Mutations in a minibinder against a DUF305 domain-containing protein

The target is a DUF305 domain-containing protein from a Pseudonocardiales bacterium.

Target sequence: MSRPATDPGSPVQPESPGTLAEAQHAVASCRPAPTALLSEWLAYHQRSAAWYAEVAEIDRGHHHEALAMAEQHRELAKKIKTQISAQRPIGEEDRG

Starting binder sequence: MSLEEVRRELEEIKRSVERNPGNLEEGLRRMREILERNPGDAYDLVFDLFAYLHKKYVQYPEVWELLEKAQKFMIEFKDRNQ

This is the structural model for those sequences.
């Protein structure tokens, strides 16, 4: 029984959910407000995709569902990355 | 129900929701009924349609709770029928 849950002080499941149900709850709990920044939505979808992809290999009884949800979040993240790149022309934000 | 009949009904649900997104709640209810009549055999097909609808409509906050409840139902349903 090896579970990487060593930080119980966090308010929700910040690490790795071990079942699809736990992943769904964590993803729903972390969803940004509709008006959040694109960067916040990007991070959310990337984290969600990673959680579902990891759960797909741990919770084998829900392997198909977890992979389907991971792919969706990856596709949504990819769309947002494209939107962010279109907002920042290459020459404008050279170095901070 | 045969898997061919399940596929045909799922395609009808998909088109109904695409034609009118107001049909999403009824479409999800029909998907639940398919699961209840065909535990195990139809599950992946129904979940694939759910994932497609989720991707297409999750940008609309007014359906977040509806989609979340439907996903939770399907996860719990599989757990109970395994």

All structures and outcomes described here are computed predictions, and none has been measured in an experiment.

1. The starting design is the running best, and the first mutation made on it is Y43I. Y43, on helix 3 of the binder, rests against target E65 and hydrogen bonds to it. Predicted binding is greatly reduced. The binder can no longer be placed reliably on the target, plausibly because isoleucine has neither the reach nor the hydroxyl of tyrosine.

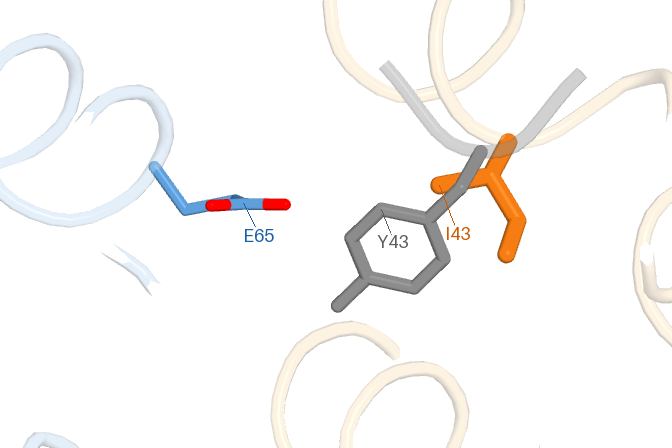
Y43I beside target E65, with the old side chain in gray, the new one in orange and the target residue in blue. Dashes in these pictures mark polar contacts in a single prediction; the text follows the consensus of the predictions, so the two can differ.

2. Y43N puts a small amide in place of the same tyrosine, the partner of target E65. This design is expected to be a much weaker binder than the running best, and its binding mode is uncertain. Asparagine can donate a hydrogen bond, so polarity alone seems insufficient here.

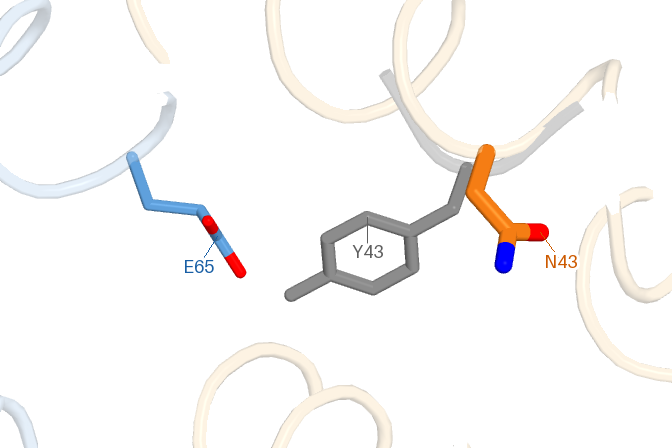
Y43N, laid onto the earlier design's pose, near target E65.

3. On helix 4, D79Y replaces an aspartate that hydrogen bonds to target H62. The result is a far poorer predicted binder. The tyrosine lies against H62 and hydrogen bonds to target D59 instead, which apparently does not make up for losing the short, direct polar link to the histidine.

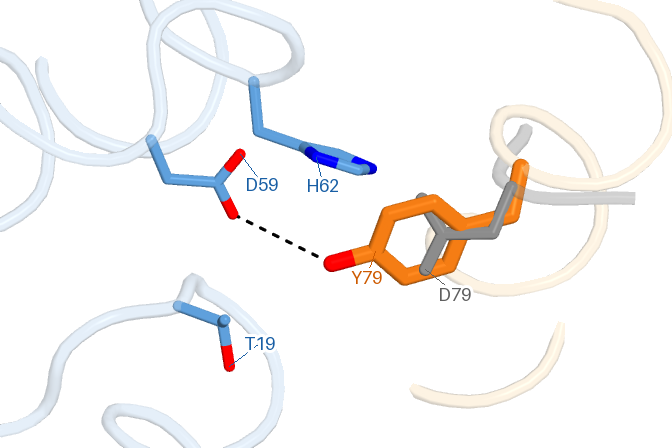
D79Y with target T19, D59 and H62.

4. K72H changes a helix 4 lysine that only grazes target Q24. Predicted binding is essentially unchanged, and the mutation is not kept. The histidine is just as marginal against Q24, suggesting that this position contributes little. Elsewhere, binder H54 comes to rest on target Q72 without evident benefit.

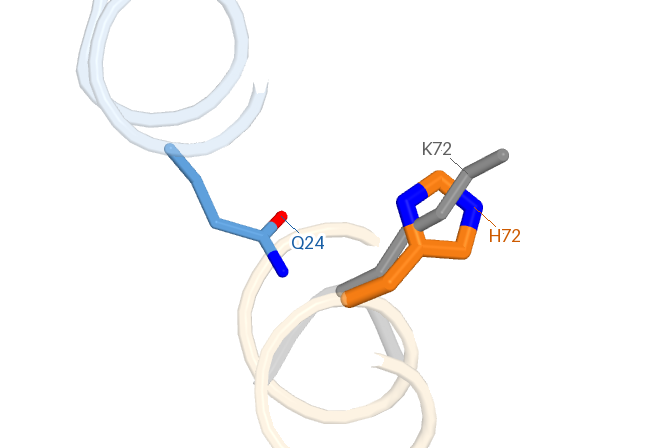
K72H next to target Q24.

5. K78D reverses a charge on helix 4. The lysine forms a salt bridge with target E65, hydrogen bonds to the backbone of G61 and lies along H62 and E65. Predicted binding falls sharply. No dependable pose emerges, and the likely cause is that a short acid gives up these bonds while bringing negative charge toward E65.

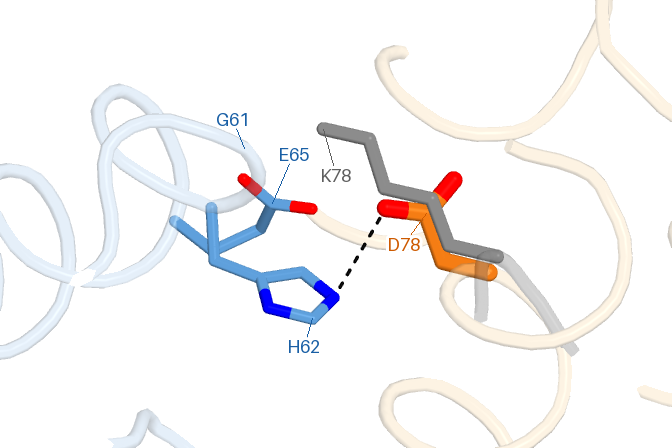
K78D with target G61, H62 and E65.

6. K56R exchanges one basic residue for another at a helix 3 position with no consistent target contact. The design is a better predicted binder and becomes the running best, so R56 is carried forward. The arginine finds no steady partner either, although neighboring binder K55 now touches target L76. Any benefit may be indirect, as the contacts do not clearly explain it.

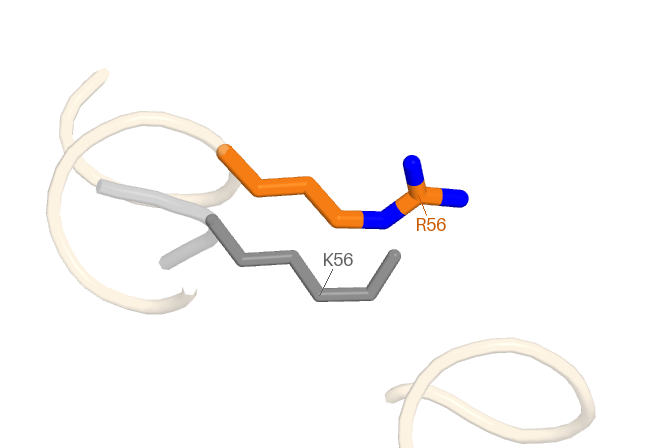
K56R, with no target residue close enough to be drawn.

7. In the loop between binder helices 3 and 4, Q59F replaces a glutamine that has no lasting contact with the target. Predicted binding is reduced. The phenylalanine reaches target L76, but binder K55 stops packing against target E75, so the new hydrophobic contact may come at the expense of the fit nearby.

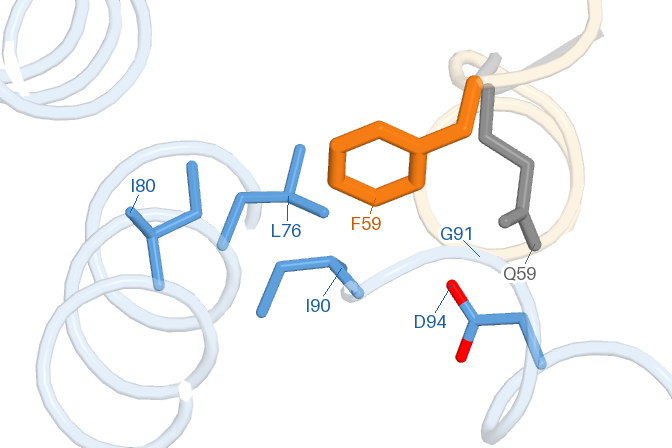
Q59F with target L76, I80, I90, G91 and D94.

8. P61I swaps out the proline at the start of helix 4, which sits against target P34. A much weaker binder is expected. Isoleucine still touches P34, while binder K55 loses its packing on target E75. Proline may matter for how it shapes the backbone coming out of the loop, something hydrophobic bulk would not reproduce.

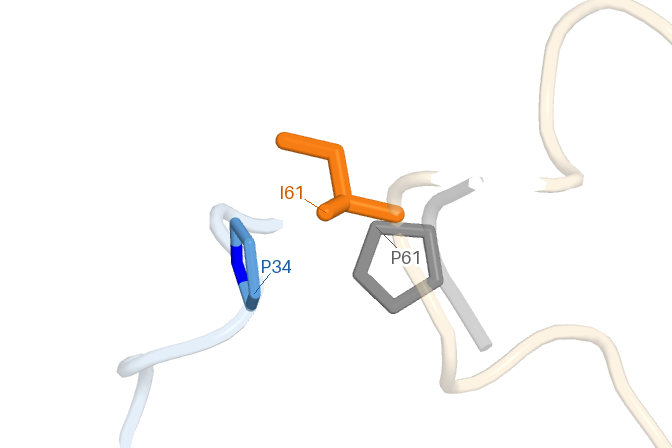
P61I against target P34.

9. Q59G removes the side chain of the loop glutamine, which has no regular partner on the target. This is a poorer predicted binder than the running best. Glycine adds no contact, and binder D44 no longer rests on target H64. A looser loop might let the helices shift, but the contacts leave the cause open.

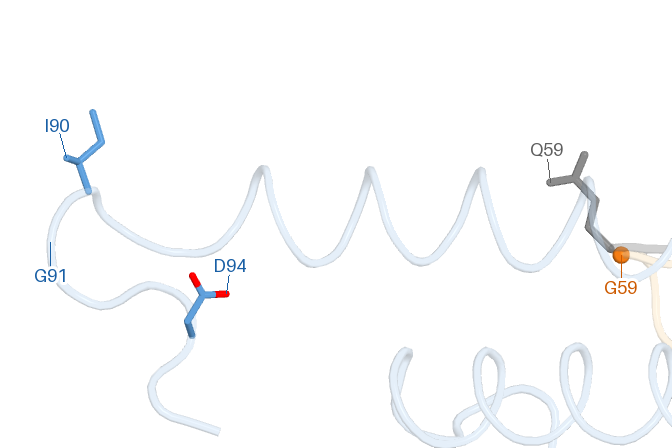
Q59G with target I90, G91 and D94.

10. Back on helix 3, D44L puts a hydrophobic side chain where an aspartate leans on target H64. The design is expected to bind more weakly. Leucine keeps the H64 contact, and a backbone hydrogen bond appears between binder A51 and target Q72, so the contacts do not account for the loss.

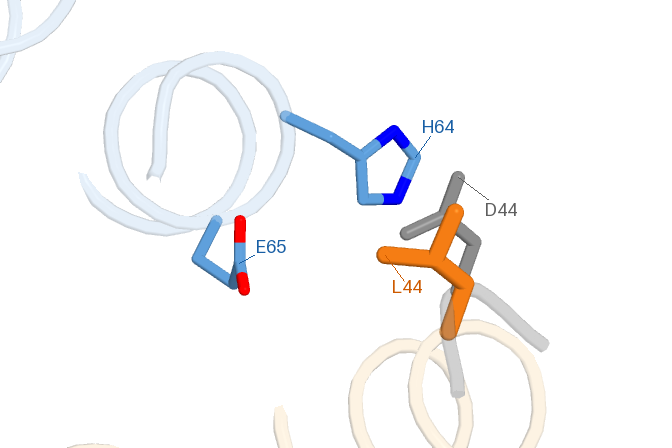
D44L beside target H64 and E65.

11. I75S places a small polar residue on helix 4, where isoleucine nestles against target L20, A21 and Q24. Predicted binding is greatly reduced. Serine only brushes target L20, A21 and H62, which suggests that this largely nonpolar patch needs a bulkier, hydrophobic side chain to cover it.

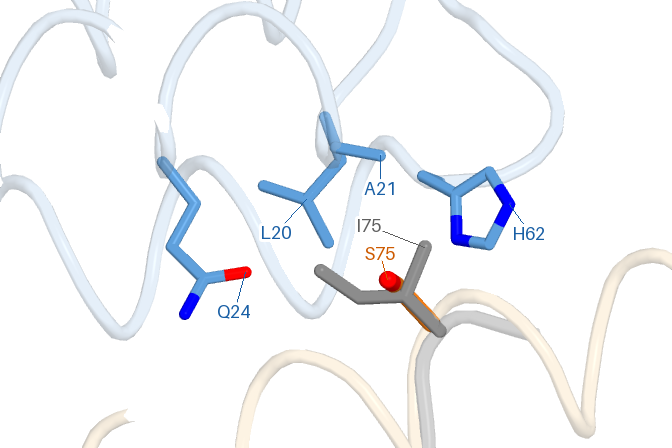
I75S with target L20, A21, Q24 and H62.

12. K78E substitutes glutamate for the lysine that engages target G61, H62 and E65. The design is a far poorer predicted binder, with no trustworthy placement on the target. Being longer than aspartate does not help, probably because either acid repels E65 and cannot donate the hydrogen bond to the G61 backbone.

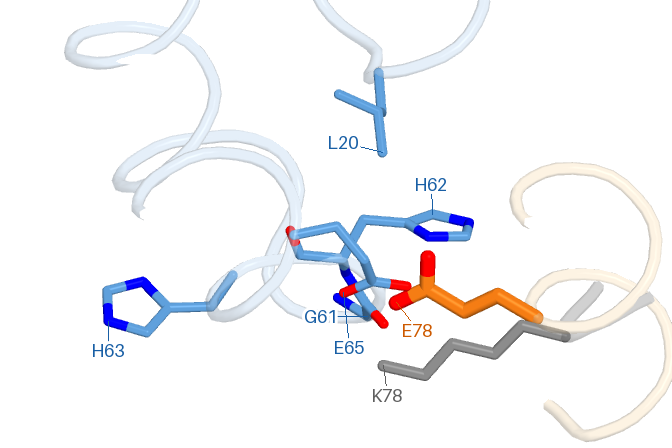
K78E, laid onto the earlier design's pose, with target L20, G61, H62, H63 and E65.

13. Y43R puts a positive charge in place of the tyrosine that lies on target E65 and hydrogen bonds to it. Predicted binding drops steeply, and the pose is again uncertain. Arginine could in principle pair with glutamate, so, taken with Y43I and Y43N, this points to a need for tyrosine's particular combination of rigid ring and hydroxyl.

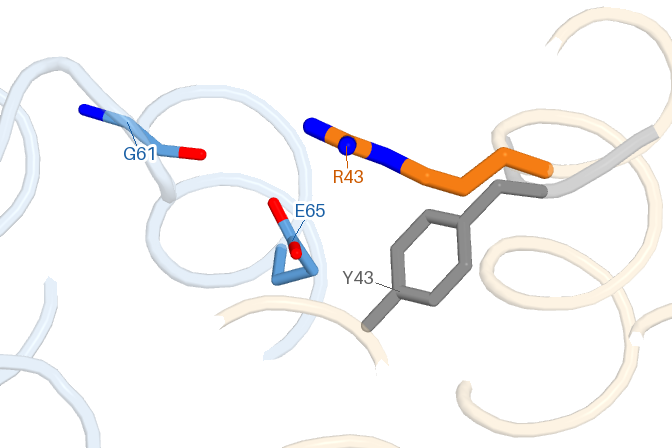
Y43R, laid onto the earlier design's pose, near target G61 and E65.

14. E68D shortens an acidic side chain on helix 4. The glutamate touches target A28, forms a salt bridge with R31 and shares a backbone hydrogen bond with Q24. Predicted binding is improved, and this design, carrying R56 and D68, becomes the running best. Aspartate keeps the links to Q24 and R31 while letting go of A28. Perhaps the shorter side chain holds the same salt bridge with less freedom of motion to lose.

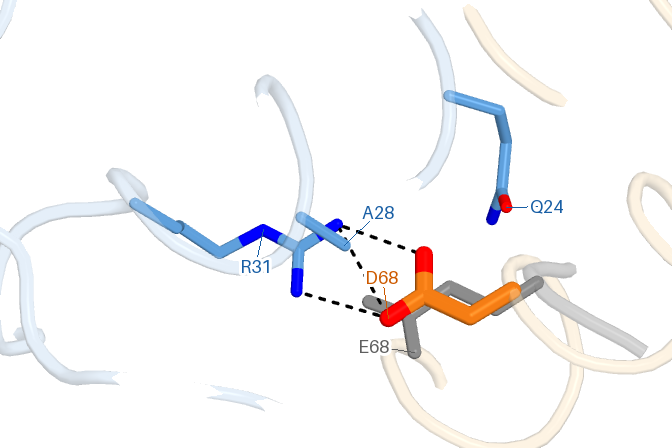
E68D with target Q24, A28 and R31.

15. W64F puts a smaller aromatic ring on helix 4, where tryptophan spans target R31, P34 and W41. The design is expected to be a weaker binder. Phenylalanine retains only R31, so the broader indole surface seems useful in this setting.

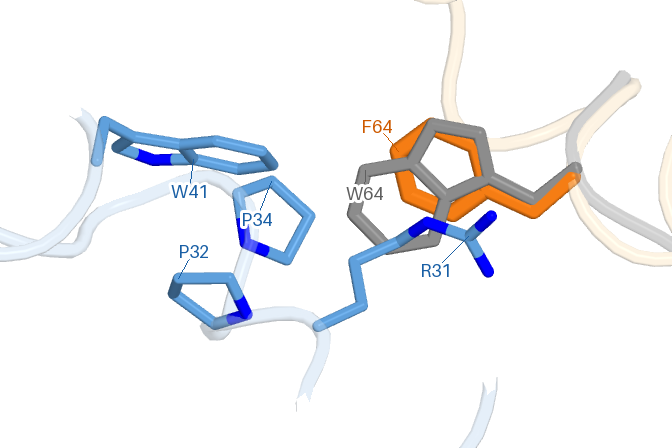
W64F with target R31, P32, P34 and W41.

16. K55Q neutralizes a helix 3 lysine that lies against target Q72 and E75 and forms a salt bridge with the latter. Predicted binding is about the same, and the running best stands. The glutamine loses E75 but stays against Q72, with a backbone hydrogen bond to it. The salt bridge thus appears dispensable, or at least easily compensated.

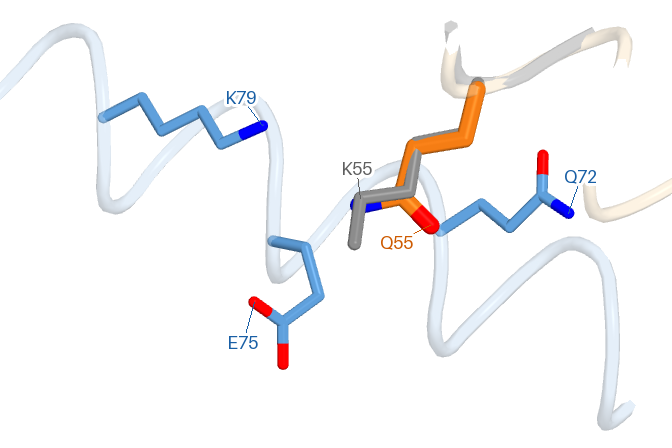
K55Q with target Q72, E75 and K79.

17. K55V replaces that same lysine, the partner of target Q72 and E75, with a short, branched hydrophobic residue. This design is expected to be a stronger binder and takes over as the running best. Valine tucks against target Q72, H73 and L76. Around it, binder A51 meets target M69, binder Y52 meets target Q72, and binder R56 hydrogen bonds to that same glutamine, while binder W64 loses target P34 and W41. A compact nonpolar side chain may let helix 3 settle more snugly against the target helix, outweighing those losses.

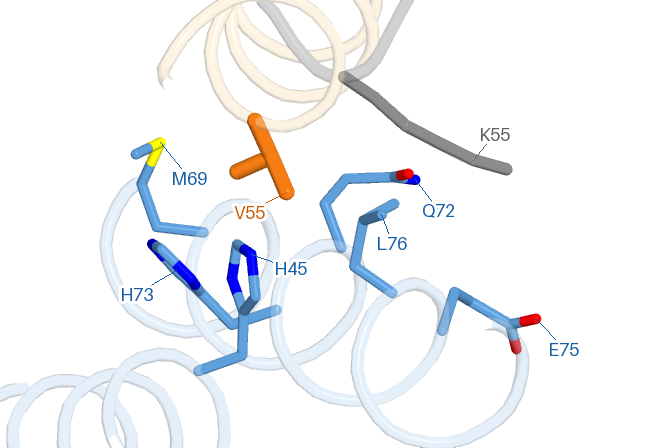
K55V with target H45, M69, Q72, H73, E75 and L76.

The best design overall combines K56R, E68D and K55V, and is a far better predicted binder than the start, with a confidently modelled interface. Its sequence is: MSLEEVRRELEEIKRSVERNPGNLEEGLRRMREILERNPGDAYDLVFDLFAYLHVRYVQYPEVWELLDKAQKFMIEFKDRNQ

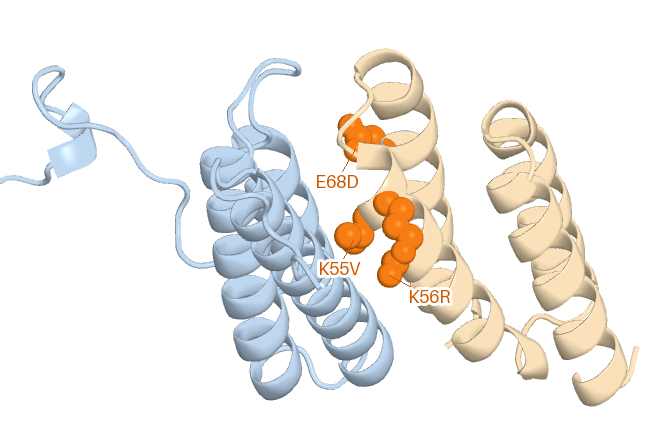
The whole final complex, with the target in pale blue, the binder in pale orange and the side chains that differ from the start as orange spheres.

The predictions favor a binder anchored around target G61, H62 and E65, with tyrosine at position 43, lysine at 78 and aspartate at 79. They also favor hydrophobic bulk at binder position 75 to cover target L20 and A21, and proline at 61 opposite target P34. A small hydrophobic residue at 55 suits the surface formed by target Q72, H73 and L76, with arginine beside it at 56. Facing target R31, the preference is for a short acid at 68 and tryptophan at 64, although the tryptophan is compared only before K55V narrows its contacts. Binder F47, A51 and H54 cover target M69, and binder D48 hydrogen bonds to target H64, but these positions are not varied, so their preferences remain open.

The changes to avoid, given their large predicted cost, are an acid at binder position 78, isoleucine, asparagine or arginine at 43, serine at 75, tyrosine at 79 and isoleucine at 61. Leucine at 44, phenylalanine at 64, and phenylalanine or glycine at 59 carry a smaller but clear predicted penalty.